# Tuning a nanobody against a DUF1659 protein

The target is a DUF1659 domain-containing protein from Bacillota, possibly a single domain of it.

Target sequence: MALSSTTIATDLVLVMDNGVGASGQVLTKARKYGAVKTTAVNNDIYAVAQIISGLQDQSLVAVQRKDTVEIENF

Starting nanobody, numbered sequentially along the chain: QVQLQESGGGLVQAGGSLRLSCAASAADIHFNVMGWYRQAPGKERAAAAAAFDLLSDLAADSVKGRFTISRDNAKNTVYLQMNSLKPEDTAVYYCAAYKFGAKLWSYWGQGTQVTVSS

Predicted starting complex, target first:
């Protein structure tokens, strides 16, 4: 019995600065970009995120990669 | 060595249109992102639009709805269609390209002047 996992989808998420709330807390907003190749490496994902950030009025707080992984028993 | 060369700049009246082109000198290199930056007098260079392999093409918020980027991969060429031009669009427009695995924005053109008269 051998479990294996396969990444079946990858999304790029840019976490953008969304101002300050009434209590002084930092607010953020996520911008999600789907259909990223599951084989994309993080260095290239980050470079793409920086390019997108330059096109937007809001500041980039964080770059996230969301992978959906399917686990199967073979 | 690969060079990017812009064309299509010039003088245009407000409300007019221009189409910029940027061709890579080597037809067999593939760029994963191609984009347009602009630098207005006294301002820092700012992103205007980018075309991606992995995503839908994007335009900067300041030009959204007026500028449209497109690519011709067979010619290794990127275009910027600029409509409804305003005097604040006056700038030097630079083509830039990114290839995966390389340093970000390692490829730049020399720039083309766009002047929008009121």
């Amino acid at each position: 019995m051998a479990l294996s996992s396969t990444t079946i989808a990858t999304d790029l998420v840019l976490v953008m600065d969304n101002g300050v709330g009434a209590s002084g807390q930092v607010l953020t907003k996520a911008r999600k970009y789907g259909a990223v190749k599951t084989t994309a490496v993080n260095n290239d994902i980050y470079a793409v995120a920086q390019i997108i950030s330059g096109l937007q009025d809001q500041s980039l707080v964080a770059v996230q990669r969301k992978d959906t992984v399917e686990i199967e028993n073979f | 060595q690969v060079q990017l060369q812009e064309s299509g700049g010039g003088l245009v009246q407000a409300g007019g249109s221009l189409r910029l082109s940027c061709a890579a000198s080597a037809a067999d290199i593939h760029f994963n992102v191609m984009g347009w930056y602009r630098q207005a007098p006294g301002k820092e260079r700012a992103a205007a639009a980018a075309a991606f392999d992995l995503l839908s093409d994007l335009a900067a918020d300041s030009v959204k709805g007026r500028f449209t980027i497109s690519r011709d991969n067979a010619k290794n060429t990127v275009y910027l269609q600029m409509n409804s031009l305003k005097p604040e669009d006056t700038a030097v427009y630079y083509c830039a390209a990114y290839k995966f695995g390389a340093k970000l924005w390692s490829y730049w053109g020399q720039g083309t002047q766009v002047t929008v008269s009121s």

Every structure and binding outcome here is computed, not measured.

Variant 1. What's your call on L55Q in the binder's CDR2: keep, cut, or indifferent? Result: indifferent; predicted binding is about flat. The binder's Leu55 rests against the target's Tyr33 and Ile52, whereas the polar glutamine only grazes them. Losing that contact costs little, which suggests it carries little weight in this pose. The starting design remains the incumbent, the best so far.

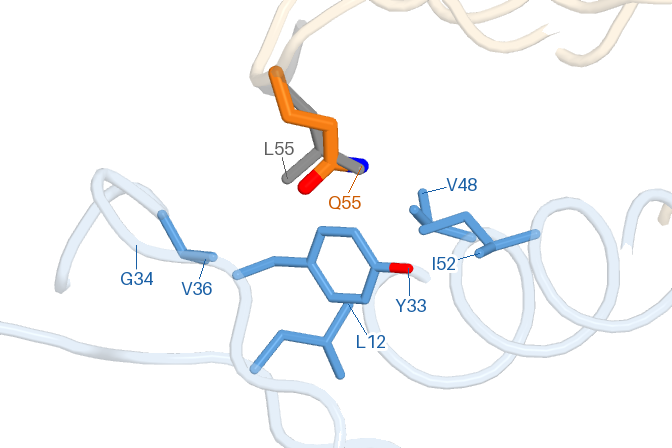
L55Q near target Tyr33, Val36, Val48 and Ile52, with the old side chain in gray, the new one in orange and target residues in blue. Throughout, dashed lines are the polar contacts of just the one model drawn; the text follows the consensus of the predictions, so the two can differ.

Variant 2. True or false: L58I, also in CDR2, would cost the binder some of its predicted binding. Result: false; it is roughly retained. Leucine touches the target's Ile52 and Leu55, and isoleucine keeps both while also reaching target Tyr33. The side chains match in size and greasiness, and the added contact brings no clear benefit. The incumbent stays.

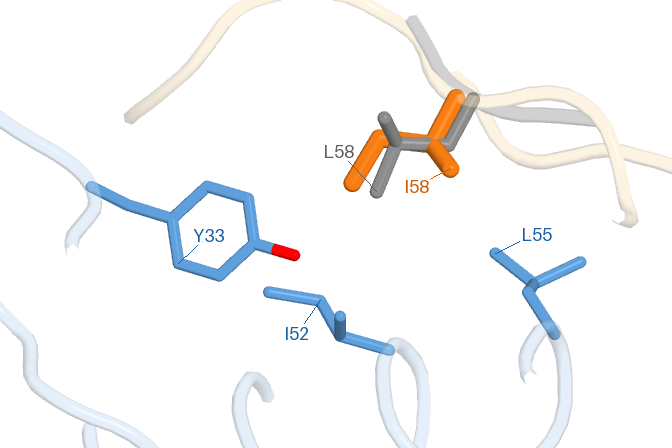
L58I beside target Tyr33, Ile52 and Leu55.

Variant 3. If L58F+F100M were the only difference from the incumbent, would predicted binding remain the same? Result: no, it would decrease. In the incumbent, the binder's Leu58 meets target Ile52 and Leu55, while Phe100 in CDR3 lies against Asp44 and Val48 of the same target helix. The variant cannot be placed reliably, so there are no new contacts to read. Either the added bulk at 58 or the lost ring at 100 could be responsible, and neither substitution is kept.

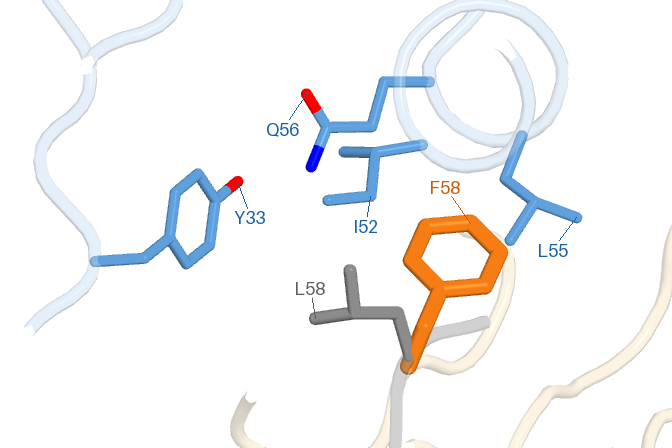
The L58F substitution with target Tyr33, Ile52, Leu55 and Gln56.

Variant 4. Is S56P+K103T, in CDR2 and CDR3 respectively, an upgrade? Result: yes, a predicted upgrade. Neither position touches the target consistently before or after, and the binder's Leu55 even loses its contact with target Ile52, so the contacts don't explain the gain. Proline may stiffen CDR2, or removing the lysine's charge may help, but the two effects can't be separated. Both substitutions enter the new incumbent.

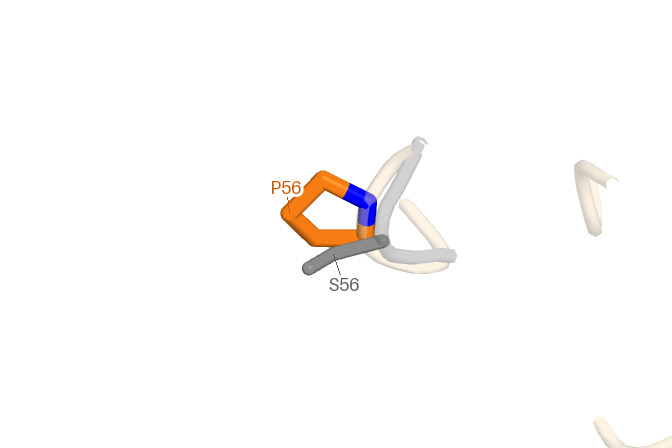
S56P, with no target residue close enough to draw.

Variant 5. Up, down, or flat: how does V33F+L104F affect predicted binding? Result: down, by a lot. The binder's Val33 in CDR1 and Leu104 in CDR3 both lean on target Ile51, with Leu104 also reaching Gln50. With the substitutions, no trustworthy binding arrangement emerges. Two bulky rings may crowd this part of the helix, though neither can be blamed individually. The incumbent holds.

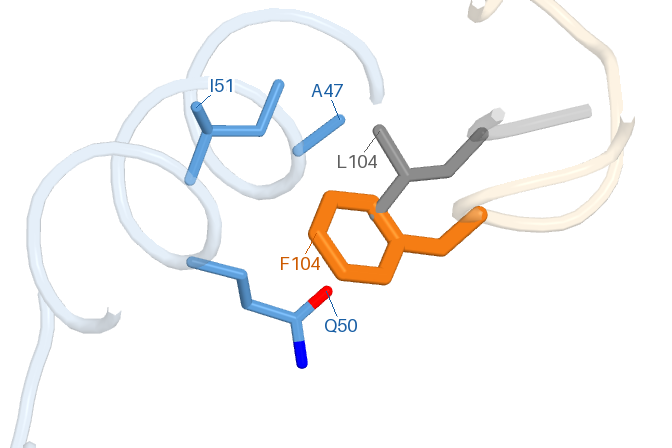
The L104F substitution with target Ala47, Gln50 and Ile51.

Variant 6. Keep, cut, or indifferent: what do you make of F100V? Result: cut; predicted binding worsens. The binder's Phe100 spans target Asp44 and Val48, one helical turn apart. The valine variant yields no dependable pose, plausibly because so short a side chain cannot cover that stretch. Phe100 stays.

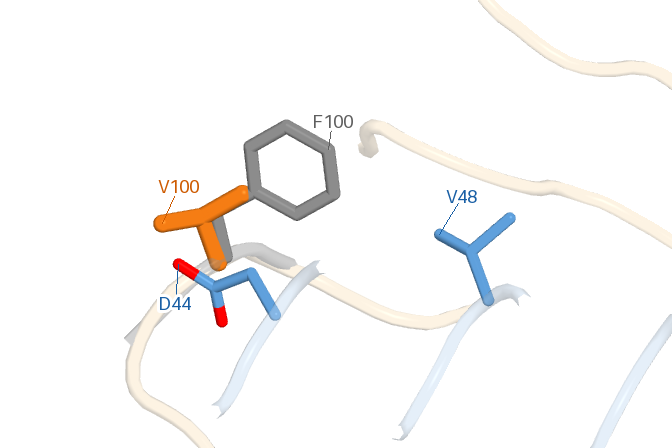
F100V beside target Asp44 and Val48.

Variant 7. True or false: F100L would give up some predicted binding. Result: true, binding is expected to drop. Leucine is larger than valine and still hydrophobic, yet the placement of the binder is again uncertain. The surface at target Asp44 and Val48 seems to call for more than greasiness, perhaps the broad, flat face of a ring. The incumbent is unchanged.

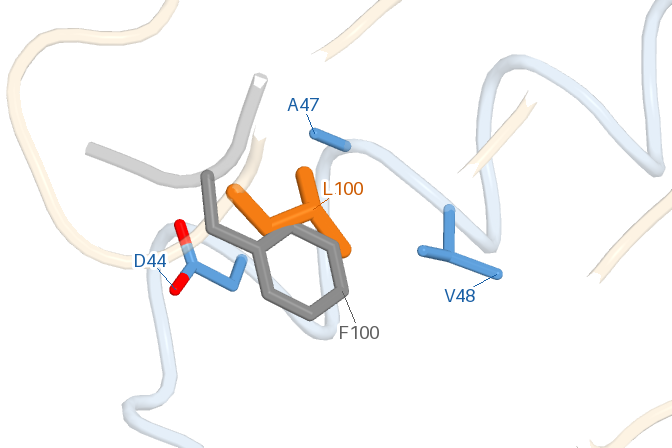
F100L near target Asp44, Ala47 and Val48.

Variant 8. With L54I+L58Q as the only changes to the incumbent, both in CDR2, would modelled binding stay the same? Result: no, it would increase. The binder's Leu54 touches only target Lys37. Ile54 keeps that contact, forms a backbone-to-backbone hydrogen bond with the same residue, and reaches Ala40 in the target's loop and Ile45 and Val48 in its helix. Gln58 keeps target Ile52 and trades target Leu55 for Tyr33. The binder's own Leu55 now also meets target Val36, Val48 and Ile52.

In exchange, framework Ala60 and Asp61 let go of target Leu55, and Asp61 loses its hydrogen bond to the backbone of target Asp57. The binder appears to shift, seating CDR2 between the target's loop and helix. The credit belongs to the pair, and both substitutions carry forward in the new incumbent.

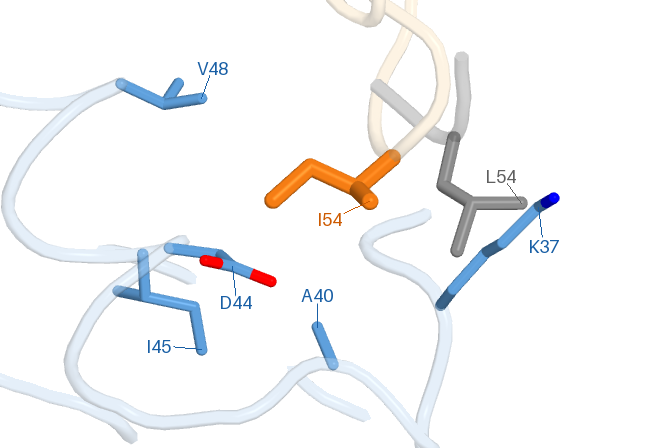
L54I with target Lys37, Ala40, Asp44, Ile45 and Val48, the old binder overlaid on the new pose.

Variant 9. Is F100T+L104F an upgrade? Result: no, a predicted downgrade. The binder's Thr100 hydrogen bonds to target Asp44, as does its Tyr98, but position 100 no longer reaches target Val48. Phe104 touches the same target residues as leucine does: Ala47, Gln50 and Ile51. Elsewhere, the binder's Asp61 loses a salt bridge with target Arg31, and Ile54 and Leu55 slip off target Lys37 and Ile52, respectively. Losing the ring at 100 is a likely cause given variants 6 and 7, although Phe104 may contribute. Neither is kept.

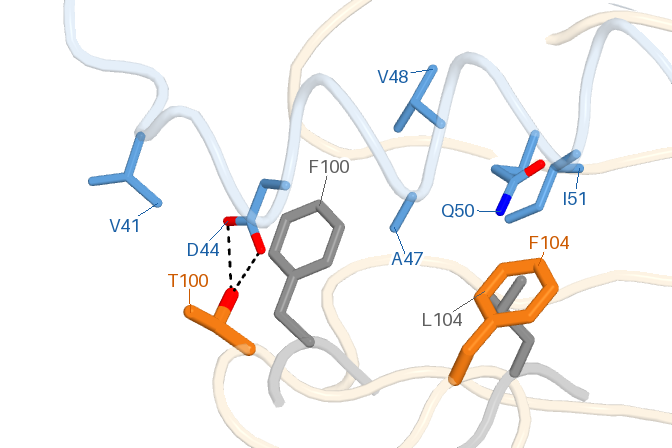
F100T+L104F along target Asp44, Ala47, Val48, Gln50 and Ile51.

Variant 10. Does L55T send predicted binding up, down, or leave it flat? Result: sharply down. The binder's Leu55 now sits among target Tyr33, Val36, Val48 and Ile52, and the short, polar threonine retains only Tyr33. Next door, Ile54 loses its backbone bond to target Lys37 and its contacts with Ala40 and Ile45, while binder Asp61 regains its earlier hydrogen bonds. This looks like a slide back toward the starting pose. Glutamine was tolerated in variant 1, perhaps because position 55 had not yet settled into this hydrophobic pocket. The incumbent stands.

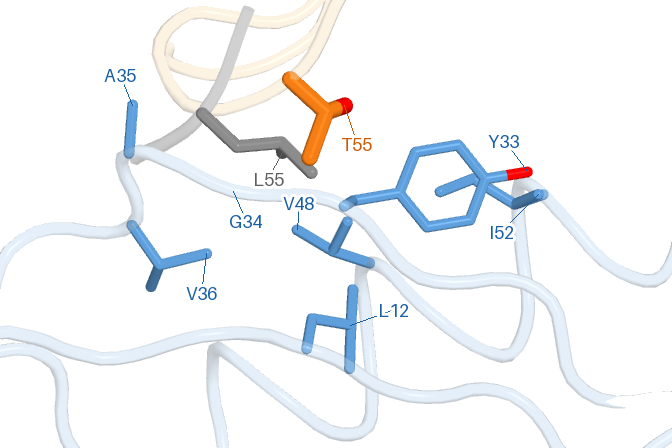
L55T among target Tyr33, Val36, Val48 and Ile52.

Variant 11. Make the call on W105R in CDR3: keep, cut, or indifferent? Result: indifferent; computed binding hardly moves. The binder's Trp105 touches target Ile51, while arginine finds no lasting partner. Other contacts reshuffle: binder Leu104 also leaves Ile51, Phe100 replaces Tyr98 against target Ala47, and Asp53 gains a backbone hydrogen bond to target Lys37. The tryptophan's contact seems dispensable, but with nothing gained the incumbent stays.

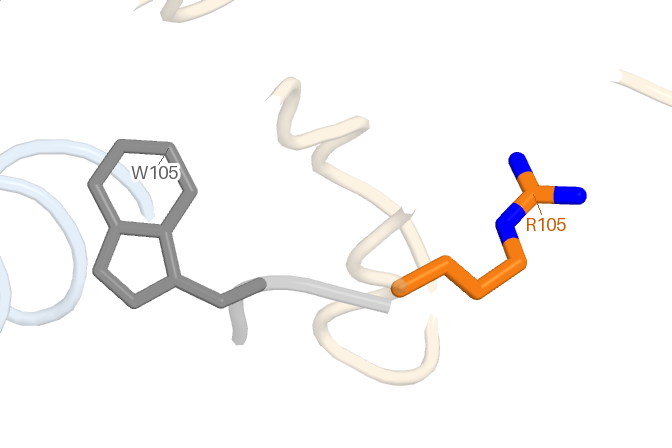
W105R with the old binder overlaid on the new pose and no target residue near enough to draw.

Variant 12. True or false: W105T would cost the binder some predicted binding. Result: false; it is about the same. Threonine likewise gives up target Ile51, and again binder Leu104 leaves that residue while Phe100 takes over target Ala47 from Tyr98. A small polar side chain and a long charged one both pass, suggesting that 105 is peripheral. The incumbent keeps Trp105.

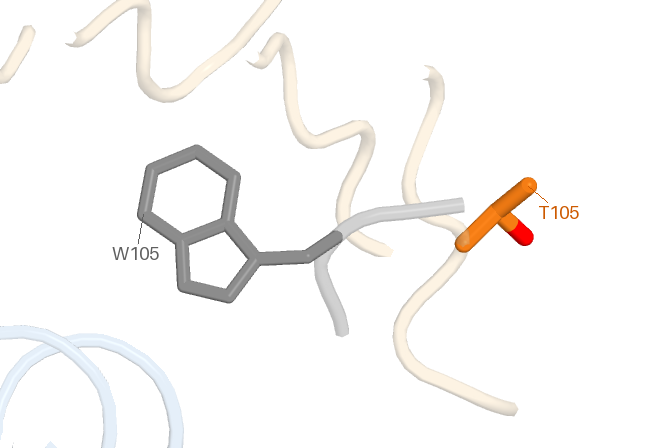
W105T, the old binder superimposed on the new pose, with no target residue in drawing range.

Variant 13. If only I54L+Q58I separated a variant from the incumbent, would predicted binding remain the same? Result: no, it would fall steeply. Back as leucine, binder position 54 touches just target Lys37, without the backbone bond or the reach to Ala40, Ile45 and Val48. Ile58 trades target Tyr33 for target Leu55. The binder's Pro56 loses a contact it had acquired with target Ala35, and the salt bridge from binder Asp61 to target Arg31 goes too. New CDR3 hydrogen bonds to target Asp44 evidently don't compensate. Isoleucine's branch near the backbone may be what suits position 54, but this pair doesn't isolate it. Both substitutions are dropped.

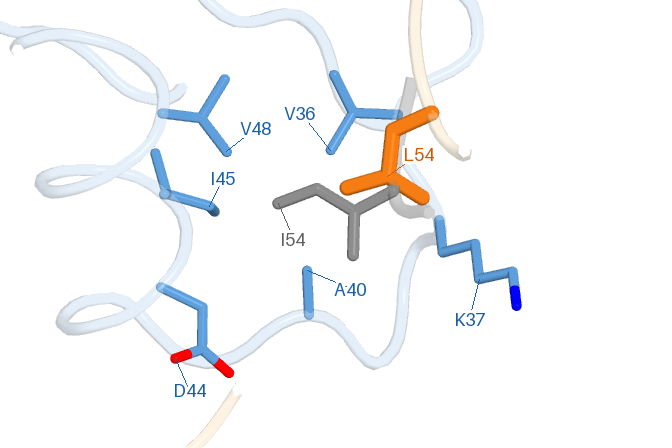
The I54L substitution with target Lys37, Ala40, Ile45 and Val48.

Variant 14. Is I54A an upgrade? Result: no, the prediction is a downgrade. Alanine merely brushes target Ala35, giving up all of isoleucine's contacts and the backbone bond to target Lys37. The binder's Leu55 also leaves target Val36, Val48 and Ile52, and binder Asp61 returns to the like-charged target Asp57. This single substitution shows that the side chain at 54 matters, probably by holding the backbone and its neighbor in place. Ile54 stays.

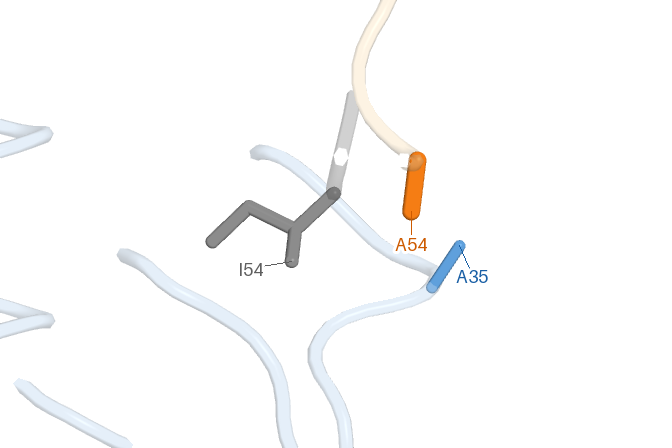
I54A near target Ala35, with the old binder overlaid on the new pose.

Variant 15. Up, down, or flat: what does L55M do to predicted binding? Result: up. Methionine touches the same target residues as leucine, namely Tyr33, Val36, Val48 and Ile52, so the contacts alone don't account for the gain. Its longer, flexible, nonpolar chain may fill the pocket more snugly, which would fit the loss seen with threonine. This variant becomes the incumbent.

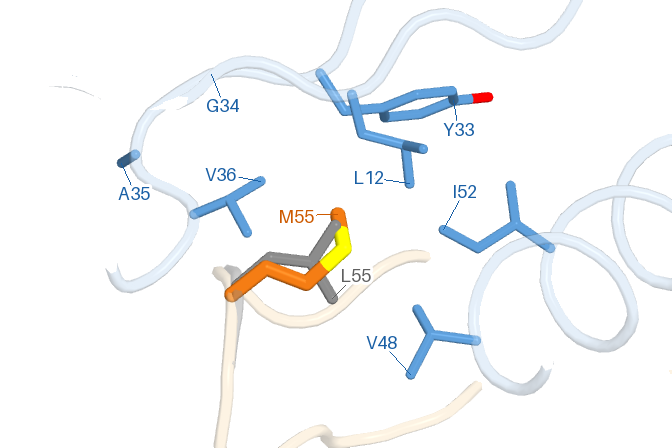
L55M among target Tyr33, Val36, Val48 and Ile52.

Variant 16. Your call on A59F+F100I, in CDR2 and CDR3: keep, cut, or indifferent? Result: cut; modelled binding worsens. The binder's Ala59 makes a backbone hydrogen bond to target Gln56, whereas Phe59 has no stable contact. Binder Asp61 loses both its own backbone bond to Gln56 and its salt bridge with target Arg31. Ile100 touches target Asp44 and Ala47 but misses Val48. Either substitution could be costly, and neither is kept.

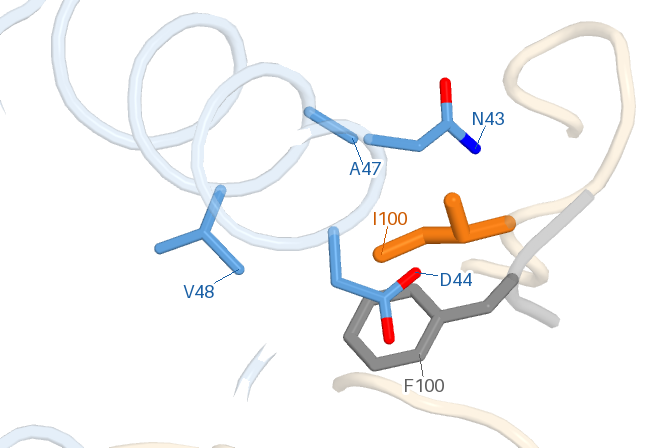
The F100I substitution with target Asn43, Asp44, Ala47 and Val48.

The best design overall is variant 15, which carries L54I+L55M+S56P+L58Q+K103T. It is predicted to bind far better than the starting nanobody, with moderate confidence in the modelled interface.

Final sequence: QVQLQESGGGLVQAGGSLRLSCAASAADIHFNVMGWYRQAPGKERAAAAAAFDIMPDQAADSVKGRFTISRDNAKNTVYLQMNSLKPEDTAVYYCAAYKFGATLWSYWGQGTQVTVSS

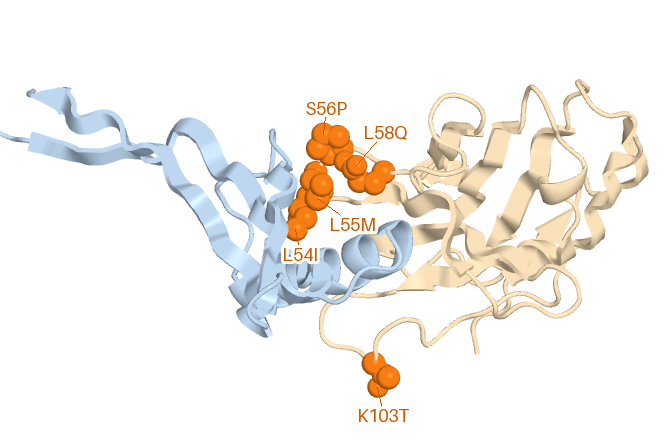
The whole final complex, with the target in pale blue, the binder in pale orange and side chains that differ from the start as orange spheres.

So what does this target want? The predictions favor a CDR2 seated between the target's loop and helix. Binder position 54 does best as isoleucine, bonded through its backbone to target Lys37 and touching Ala40, Ile45 and Val48. Position 55 favors a long nonpolar side chain, methionine above leucine, in the pocket of target Tyr33, Val36, Val48 and Ile52. Position 100 favors phenylalanine across target Asp44 and Val48, since every variant that replaces it fares worse.

Around that core, the binder's Phe52 covers target Val48, Ile51 and Ile52, and Asp61 pairs with target Arg31, though neither is varied. Pro56, Gln58 and Thr103 are worth retaining, with the caveat that each arrived alongside another substitution. Position 105 appears permissive. The predictions argue against shrinking 54 or 55 once CDR2 is seated, against putting phenylalanine at both 33 and 104, and against trading hydrophobic coverage for hydrogen bonds to target Asp44.